Designing a minibinder against a bacterial nucleoside deaminase

This site on a bacterial nucleoside deaminase poses a problem of mixed chemistry. Much of it is loop, where polar side chains and exposed backbone lie beside small nonpolar patches. A binder has to cover the nonpolar surface while giving partners to the polar groups it takes out of water.

Target sequence: MSLPFGWQELIPGCCPETDEQKMQFVLQLAEWNVRQQTGGPFAAAVFDRTGGELIAIGVNRVVPHSCSLAHAEAVAIALAQQSLRQYDLSSDPRRSFELVASGQPCVQCFGVLWWSGITRLVIGARATDIESLTGFCEGPLPERWTERLAHRDPLPPVEVMQDVCRDDARRILRSYTDSGGTNYSPGLTTQAPAEKQQD

Starting binder, 88 residues: NRFLDRVIDLIREKAKHLFSEEFAEALEDFRNMSEHLIDQKNYKNLKRYFKNFIEMFKKFFKDTEDKELIKEIIDEMKELHDEFMKEQ

Modelled complex:
Amino acid sequence: MSLPFGWQELIPGCCPETDEQKMQFVLQLAEWNVRQQTGGPFAAAVFDRTGGELIAIGVNRVVPHSCSLAHAEAVAIALAQQSLRQYDLSSDPRRSFELVASGQPCVQCFGVLWWSGITRLVIGARATDIESLTGFCEGPLPERWTERLAHRDPLPPVEVMQDVCRDDARRILRSYTDSGGTNYSPGLTTQAPAEKQQD
Amino acid sequence: NRFLDRVIDLIREKAKHLFSEEFAEALEDFRNMSEHLIDQKNYKNLKRYFKNFIEMFKKFFKDTEDKELIKEIIDEMKELHDEFMKEQ
């Protein structure tokens, strides 16, 4: 999986320290992906929880990579694991890693997160924001999905923080729709255009 | 798509000797995204995306010794794009 040309110009000059600073960086990536039209309005990053070192980023790449797996969270986690040469990000007890995502993970990325070794998830927009502002559906997740991450016995918990910079995250989602961004959900491209119309 | 085939062939024929792996990936992205926008008849965003691609193309080759070649390729791409857009 590869990232769009020029993303490195967005890397902050110093390590972000707070959830809000990390989310602001992620939202800049999402907004940039929308402006450049290099994918959908979603971004994520993996940070070392000690000191805020940026390990990897992801943006939505489904259309340009012809790959339904290329969600922002999945791209970020895959690149982080490959960079560290560790499929389990919890394997070194001296380090822990968090995923900062512009929006709530969909059903696919919930599963990717589940097996990643990430110990903390931070999100901006909720699934209801994503659906109402863009029409993208997150798929089936259990009720109380955050509690399911927090209580995964025998697996270690994943802490969840919601609503970090949520207003800004919502603004970026709205900008994608307002700029005519496409709904690239699988299954829509096989429908006959005339039969899609409703009164 | 005849327009996209012509643009891709133009770039490969004239600039393949300058390609990095990163540019080759960016060119594949351009094909895939442009095909999607054309299939969706989203010509407003195709026009915007093409402008973004031209700016990216300039950045990839800003330090090249072949500046005249790069300008020629850009002008030809714009001509092909304008021709395609008139048909829509």

The binder meets the site mainly through helices 2 and 3. All structures and binding outcomes here are computed from modelled interfaces, not measured. Substitutions are always in the binder, and each variant is made from and compared with the best design so far, initially the starting one.

1. Is complex formation with the target predicted to be favoured or disfavoured by R31→H + N45→Q + M56→L? Result: Neither; it is about the same, and the starting design stays. In helix 3, Q45 keeps the hydrogen bonds to target Q37 and the S179 backbone, and its side chain now also bonds to Q37, but it rests against G180 instead of bonding to it. L56 covers target F5 as methionine did, while position 31 in helix 2 has no steady contact either way. The gains and losses may simply balance.

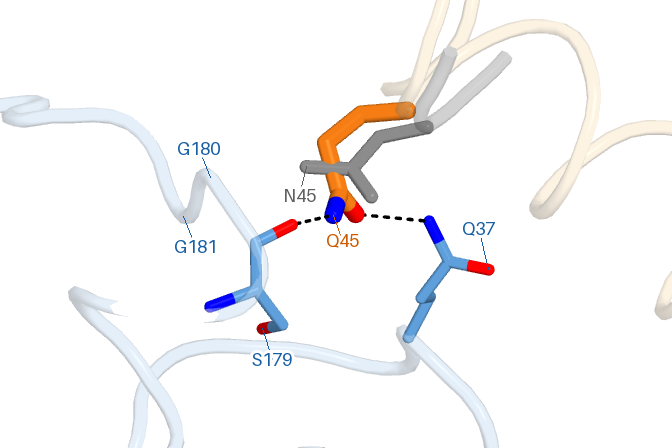
N45→Q near target Q37, S179 and G180, with the old side chain in gray, the new one in orange and target residues in blue. Only one of the repeated predictions is pictured each time, with dashes for its possible hydrogen bonds; the text goes by what most predictions agree on, which may be fewer bonds.

2. Is the E22→D + N32→L + F60→L variant predicted to bind more tightly than the best design so far? Result: No, far less tightly, and it is set aside. The model cannot place this binder reliably, so only the old contacts offer clues. E22 in helix 2 and F60 in helix 3 lie against target F5, and N32 in helix 2 hydrogen-bonds to target S66 and the P64 backbone. Leucine's side chain cannot make those bonds, a plausible cost, though the three substitutions are not separated.

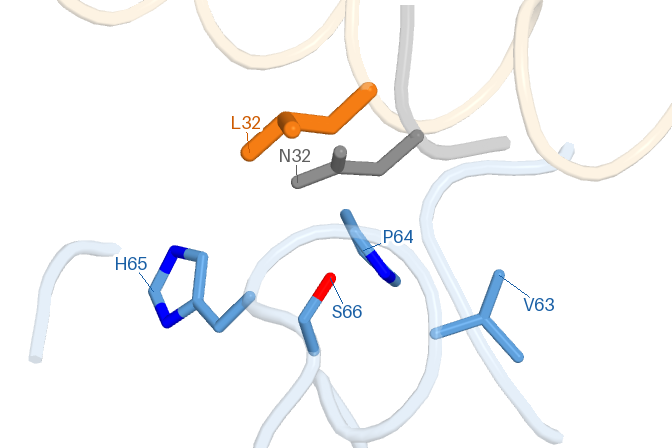
N32→L beside target V63, P64, H65 and S66.

3. Where is the R48→Q variant predicted to stand relative to the best design so far in binding the target? Result: Level with it, so nothing is adopted. Arginine and glutamine at this helix 3 position both lie against target Q37, suggesting that the contact needs no positive charge. Binder N52 loses its hydrogen bond to Q37 without evident cost.

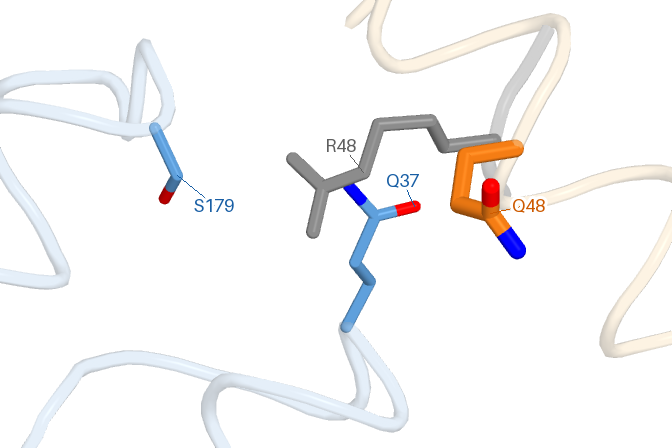
R48→Q near target Q37 and S179.

4. Characterise the predicted effect of E87→Q on binding to the target. Result: Neutral; binding is essentially unaltered, and E87 stays. This position at the end of helix 4 makes no steady contact as either acid or amide, which probably explains why its charge matters little.

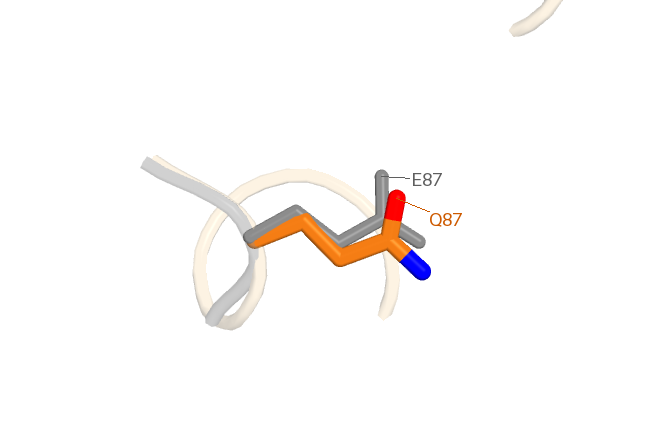
E87→Q, with no target residue close enough to be drawn.

5. How is Q40→M expected to change the interaction with the target? Result: It would weaken it, so Q40 stays. Both side chains reach from helix 2 to target T182, and the contacts do not explain the loss. An amide may suit the polar surroundings of this threonine better than a thioether does.

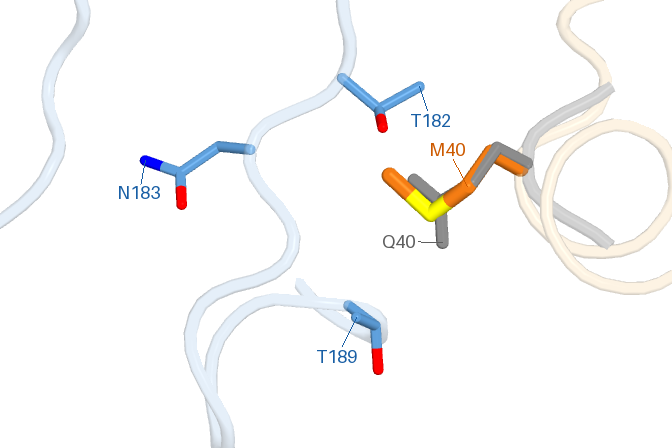
Q40→M near target T182, N183 and T189.

6. Is complex formation predicted to be favoured or disfavoured by E22→Y + M33→F + Y49→L? Result: Strongly disfavoured, and the variant is dropped. No dependable bound arrangement emerges. Before the change, E22 touches target F5, M33 in helix 2 covers target V63 and P64, and Y49 in helix 3 lies along target Q37. A rigid ring might crowd the space that flexible methionine fills, but any of the three substitutions could be responsible.

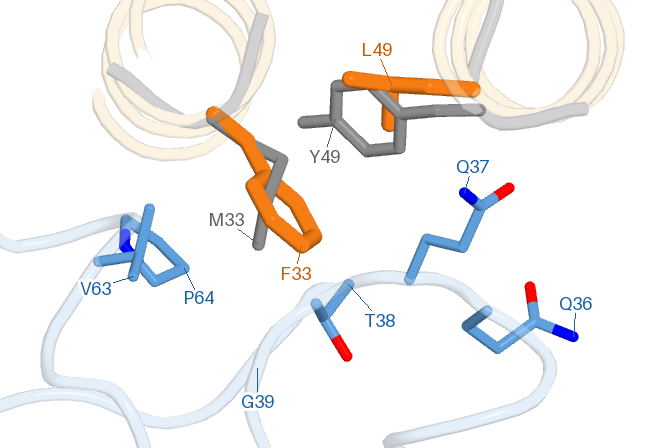
M33→F and Y49→L near target Q37, T38, V63 and P64.

7. Is the E22→D + E28→D + D29→V variant expected to bind more tightly than the best design so far? Result: No, much less tightly, and it is not kept. Its position on the target is uncertain. Of these helix 2 residues, E22 touches target F5 and E28 only grazes target P64, whereas D29 both rests on P64 and forms a salt bridge with target R61. Valine cannot pair with arginine, making D29→V the likeliest cause, though it is not tested alone.

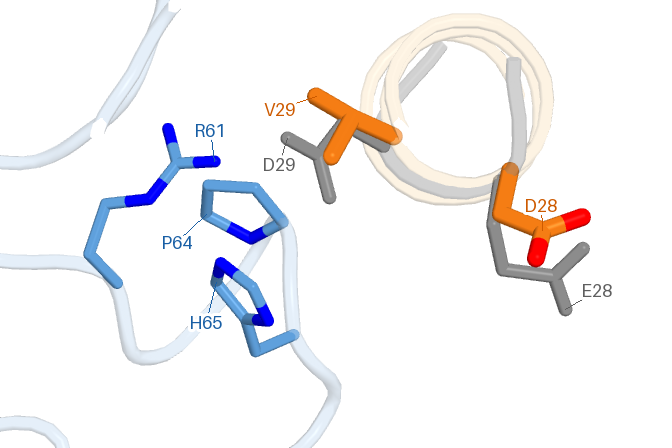
D29→V and E28→D near target R61, P64 and H65.

8. Where does the prediction place the E28→L + D29→N + F60→V variant relative to the best design so far? Result: Behind it, so the starting design remains. L28 still just brushes target P64, and the smaller V60 still meets target F5. N29 keeps the contact with P64 but loses the salt bridge to target R61. Asparagine is nearly the shape of aspartate, so the missing charge is a reasonable suspect, although valine may also cover F5 less well.

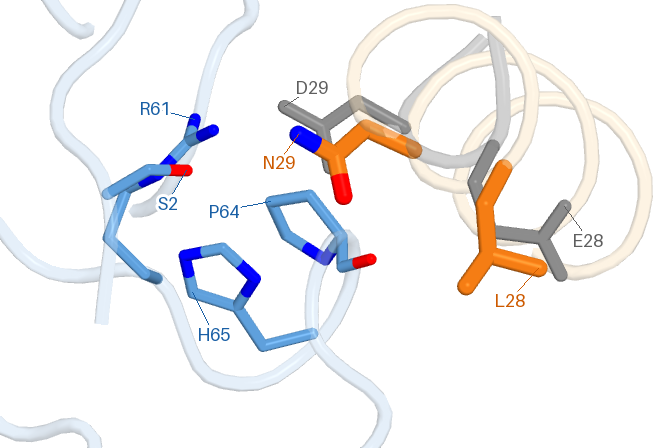
D29→N and E28→L near target R61, P64 and H65.

9. Characterise the predicted effect of F60→M on binding. Result: Strongly favourable; this becomes the best design so far, and M60 is carried forward. Both residues contact target F5, so the gain comes with no new partner. Methionine's long, unbranched chain may mould to the aromatic face better than a second ring can. The earlier leucine and valine, both branched, came with other substitutions and cannot be judged separately.

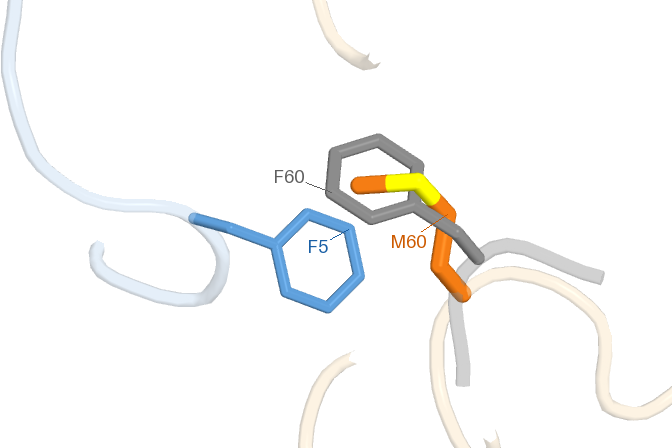
F60→M beside target F5.

10. How is E28→D + N42→R + Y49→K expected to change the interaction? Result: It likely wouldn't change it, and none of the three is retained. D28 remains marginal to target P64. In the loop between helices 2 and 3, R42 preserves the hydrogen bond to the target G180 backbone and also touches T182. K49 keeps the backbone hydrogen bond and packing with target Q37 and adds a bond to its backbone. Position 49 thus appears not to require a ring.

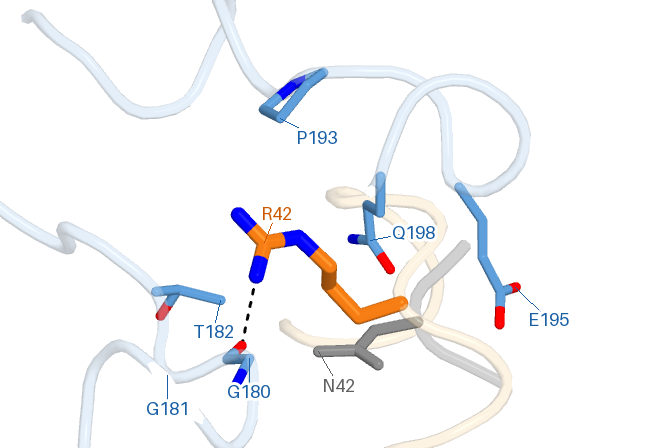
N42→R near target G180, G181 and T182.

11. Is complex formation predicted to be favoured or disfavoured by N42→L? Result: Strongly disfavoured, so N42 stays. Leucine touches target T182 but gives up the hydrogen bond to the G180 backbone that both asparagine and arginine make. Other contacts shift too: binder N52 leaves target Q36, while binder K44 reaches target Q197 and binder R48 bonds to the target S179 backbone. A nonpolar side chain seems ill suited to this exposed stretch of backbone and may alter how the binder sits.

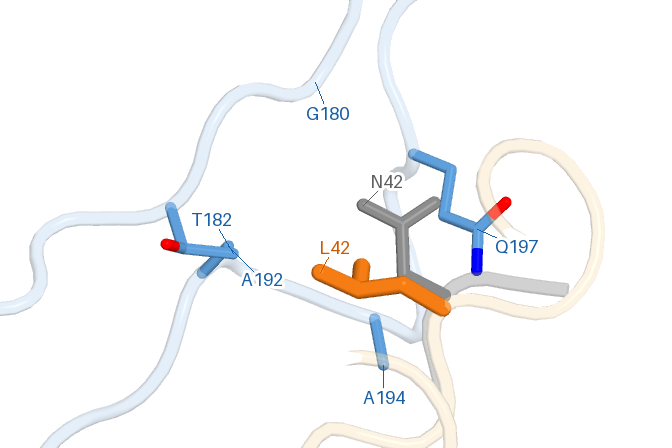
N42→L near target G180, T182 and Q197.

12. Is the E22→R + D29→Q + N45→F variant predicted to bind more tightly than the best design so far? Result: No, far less tightly, and it is discarded. The model settles on no trustworthy placement. The substitutions reverse a charge beside target F5, remove the acid that pairs with target R61, and put a bulky ring where N45 hydrogen-bonds to the backbone of target S179 and G180. The last two both remove polar partners, but their shares of the loss are unknown.

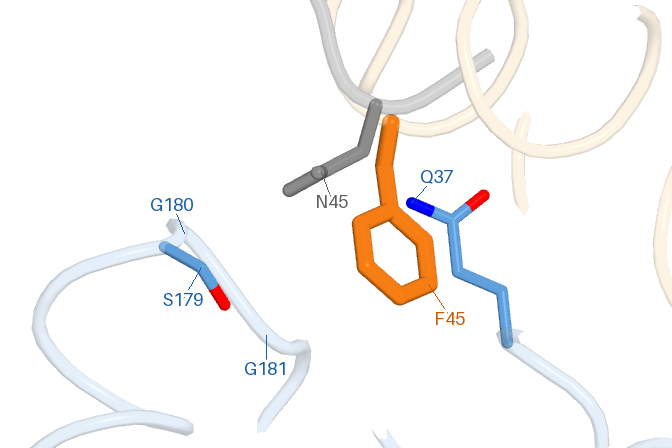
N45→F near target Q37, S179 and G180.

13. Where is the M33→L + R48→Q + K59→N variant expected to stand relative to the best design so far? Result: Far behind it, and it goes no further. L33 still covers target V63 and P64 and also touches T38, while Q48 stays on target Q37. In helix 3, the long K59 lies against target F5, which the shorter N59 hardly reaches. Binder N45 also loses its backbone hydrogen bond to Q37. Since R48→Q alone was neutral in the starting design, suspicion falls on branching at 33 or lost reach at 59.

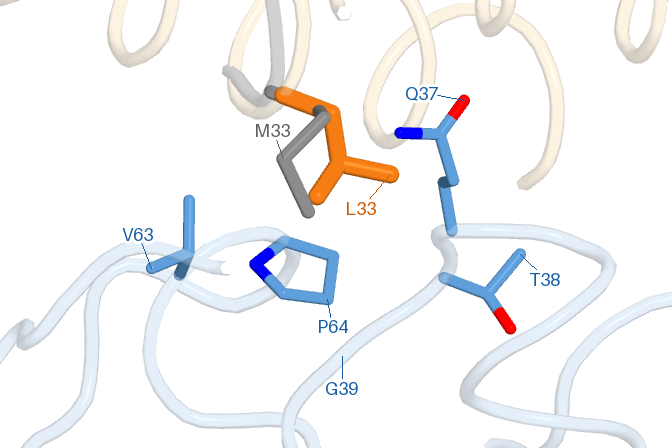
M33→L near target T38, V63 and P64.

14. Characterise the predicted effect of E25→D + E28→D + N52→D on binding. Result: Strongly unfavourable, so none is kept. In helix 2, D25 loses glutamate's hydrogen bond to target S2, and D28 remains peripheral. In helix 3, N52 bonds to target Q37 and the R35 backbone and rests on Q36, whereas D52 only skims all three. Binder Y49 loses its backbone bond to Q37 as well. Aspartate lacks the amide NH₂ that can donate to a backbone carbonyl, so N52→D is the probable, though unisolated, cause.

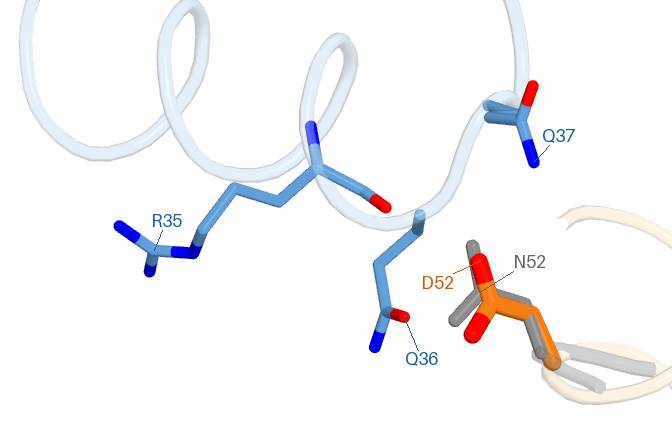
N52→D near target R35, Q36 and Q37.

15. How is F23→L + E35→Q + N45→Q expected to change the interaction? Result: It would strengthen it, and all three join M60 in the best design so far. Positions 23 and 35 in helix 2 have no steady target contact before or after. Q45 bonds to target Q37 through its side chain instead of its backbone, keeps the bond to the S179 backbone and rests on G180. N45→Q also appeared in the neutral variant 1, so it cannot simply take the credit, and indirect effects from 23 or 35 are possible. Hydrogen bonds from binder E25 to target S2 and binder N42 to target G180 disappear, so the penalty for L42 probably reflects more than that lost bond.

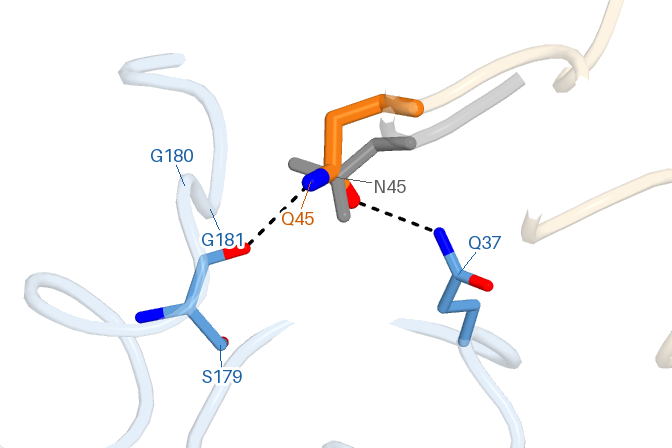
N45→Q near target Q37, S179 and G180.

16. Is complex formation predicted to be favoured or disfavoured by E22→D + H36→F + K41→G? Result: Neither; the best design so far is unchanged. D22 still touches target F5, and loop position 41 has no steady contact. In helix 2, F36 keeps histidine's packing against target V63, T182 and Y184 and adds T189, perhaps offsetting the lost hydrogen bond to T182. Binder E25 regains its bond to target S2. Tolerance of D22 here suggests that the other substitutions caused the losses in variants 2 and 7.

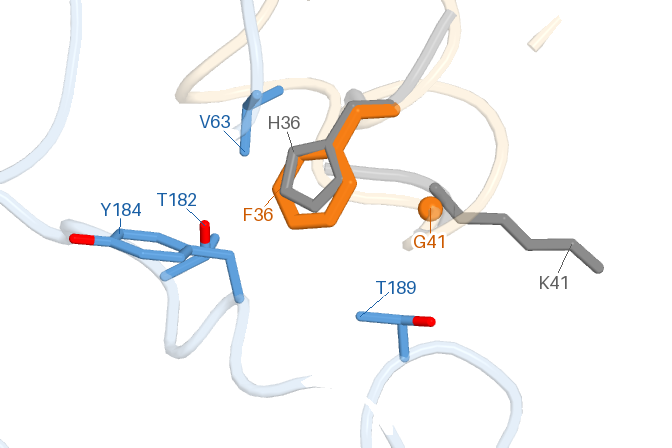
H36→F and K41→G near target V63, T182, Y184 and T189.

17. Is the K86→A variant predicted to bind more tightly than the best design so far? Result: No, about as tightly, so K86 stays. Neither lysine nor alanine at this helix 4 position makes steady contact with the target, consistent with the lack of effect.

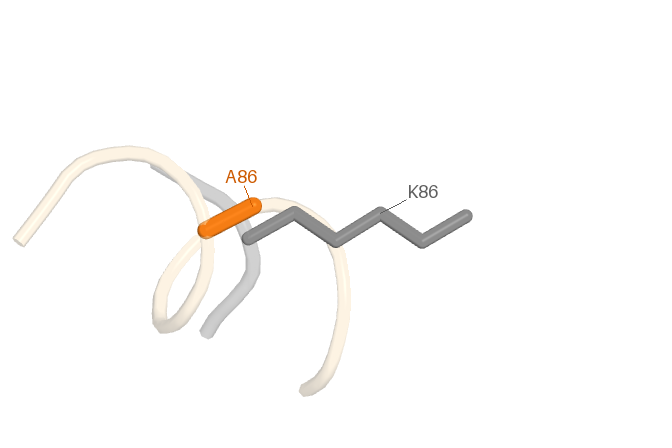
K86→A, with no target residue close enough to be drawn.

The best design overall is variant 15, carrying F23→L + E35→Q + N45→Q + F60→M. It is predicted to bind far better than the starting design, and its interface is modelled with confidence.

Final binder sequence: NRFLDRVIDLIREKAKHLFSEELAEALEDFRNMSQHLIDQKNYKQLKRYFKNFIEMFKKMFKDTEDKELIKEIIDEMKELHDEFMKEQ

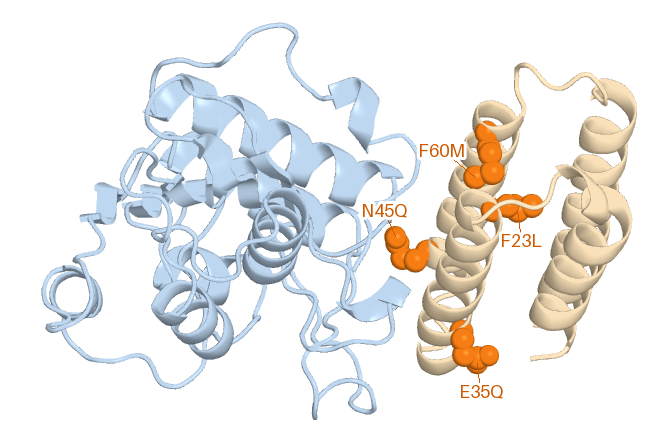
The whole final complex, with the target in pale blue, the binder in pale orange and side chains that differ from the start as orange spheres.

For this target, the predictions favour long, flexible side chains around its F5. Binder M60 has the clearest support, and it is joined by M56, E22 and K59, which also forms a salt bridge with target E9. Around target R61 to S66, they favour an acid at binder position 29, a hydrogen-bonding amide at 32 and methionine at 33. These preferences rest on combined substitutions, although every variant lacking D29 fares worse. Position 36 accepts either ring tried, histidine or phenylalanine, against target V63, T182 and Y184.

Along target R35 to Q37 and S179 to T182, the predictions favour polar side chains: glutamine at binder position 40, asparagine or arginine at 42, an amide at 45 and asparagine at 52. Positions 48 and 49 cover target Q37 and tolerate some polar alternatives, while 86 and 87 appear to matter little. The predictions argue most directly against methionine at 40 and leucine at 42, and more tentatively against neutralising D29, placing an acid at 52 or a ring at 45, and shortening K59.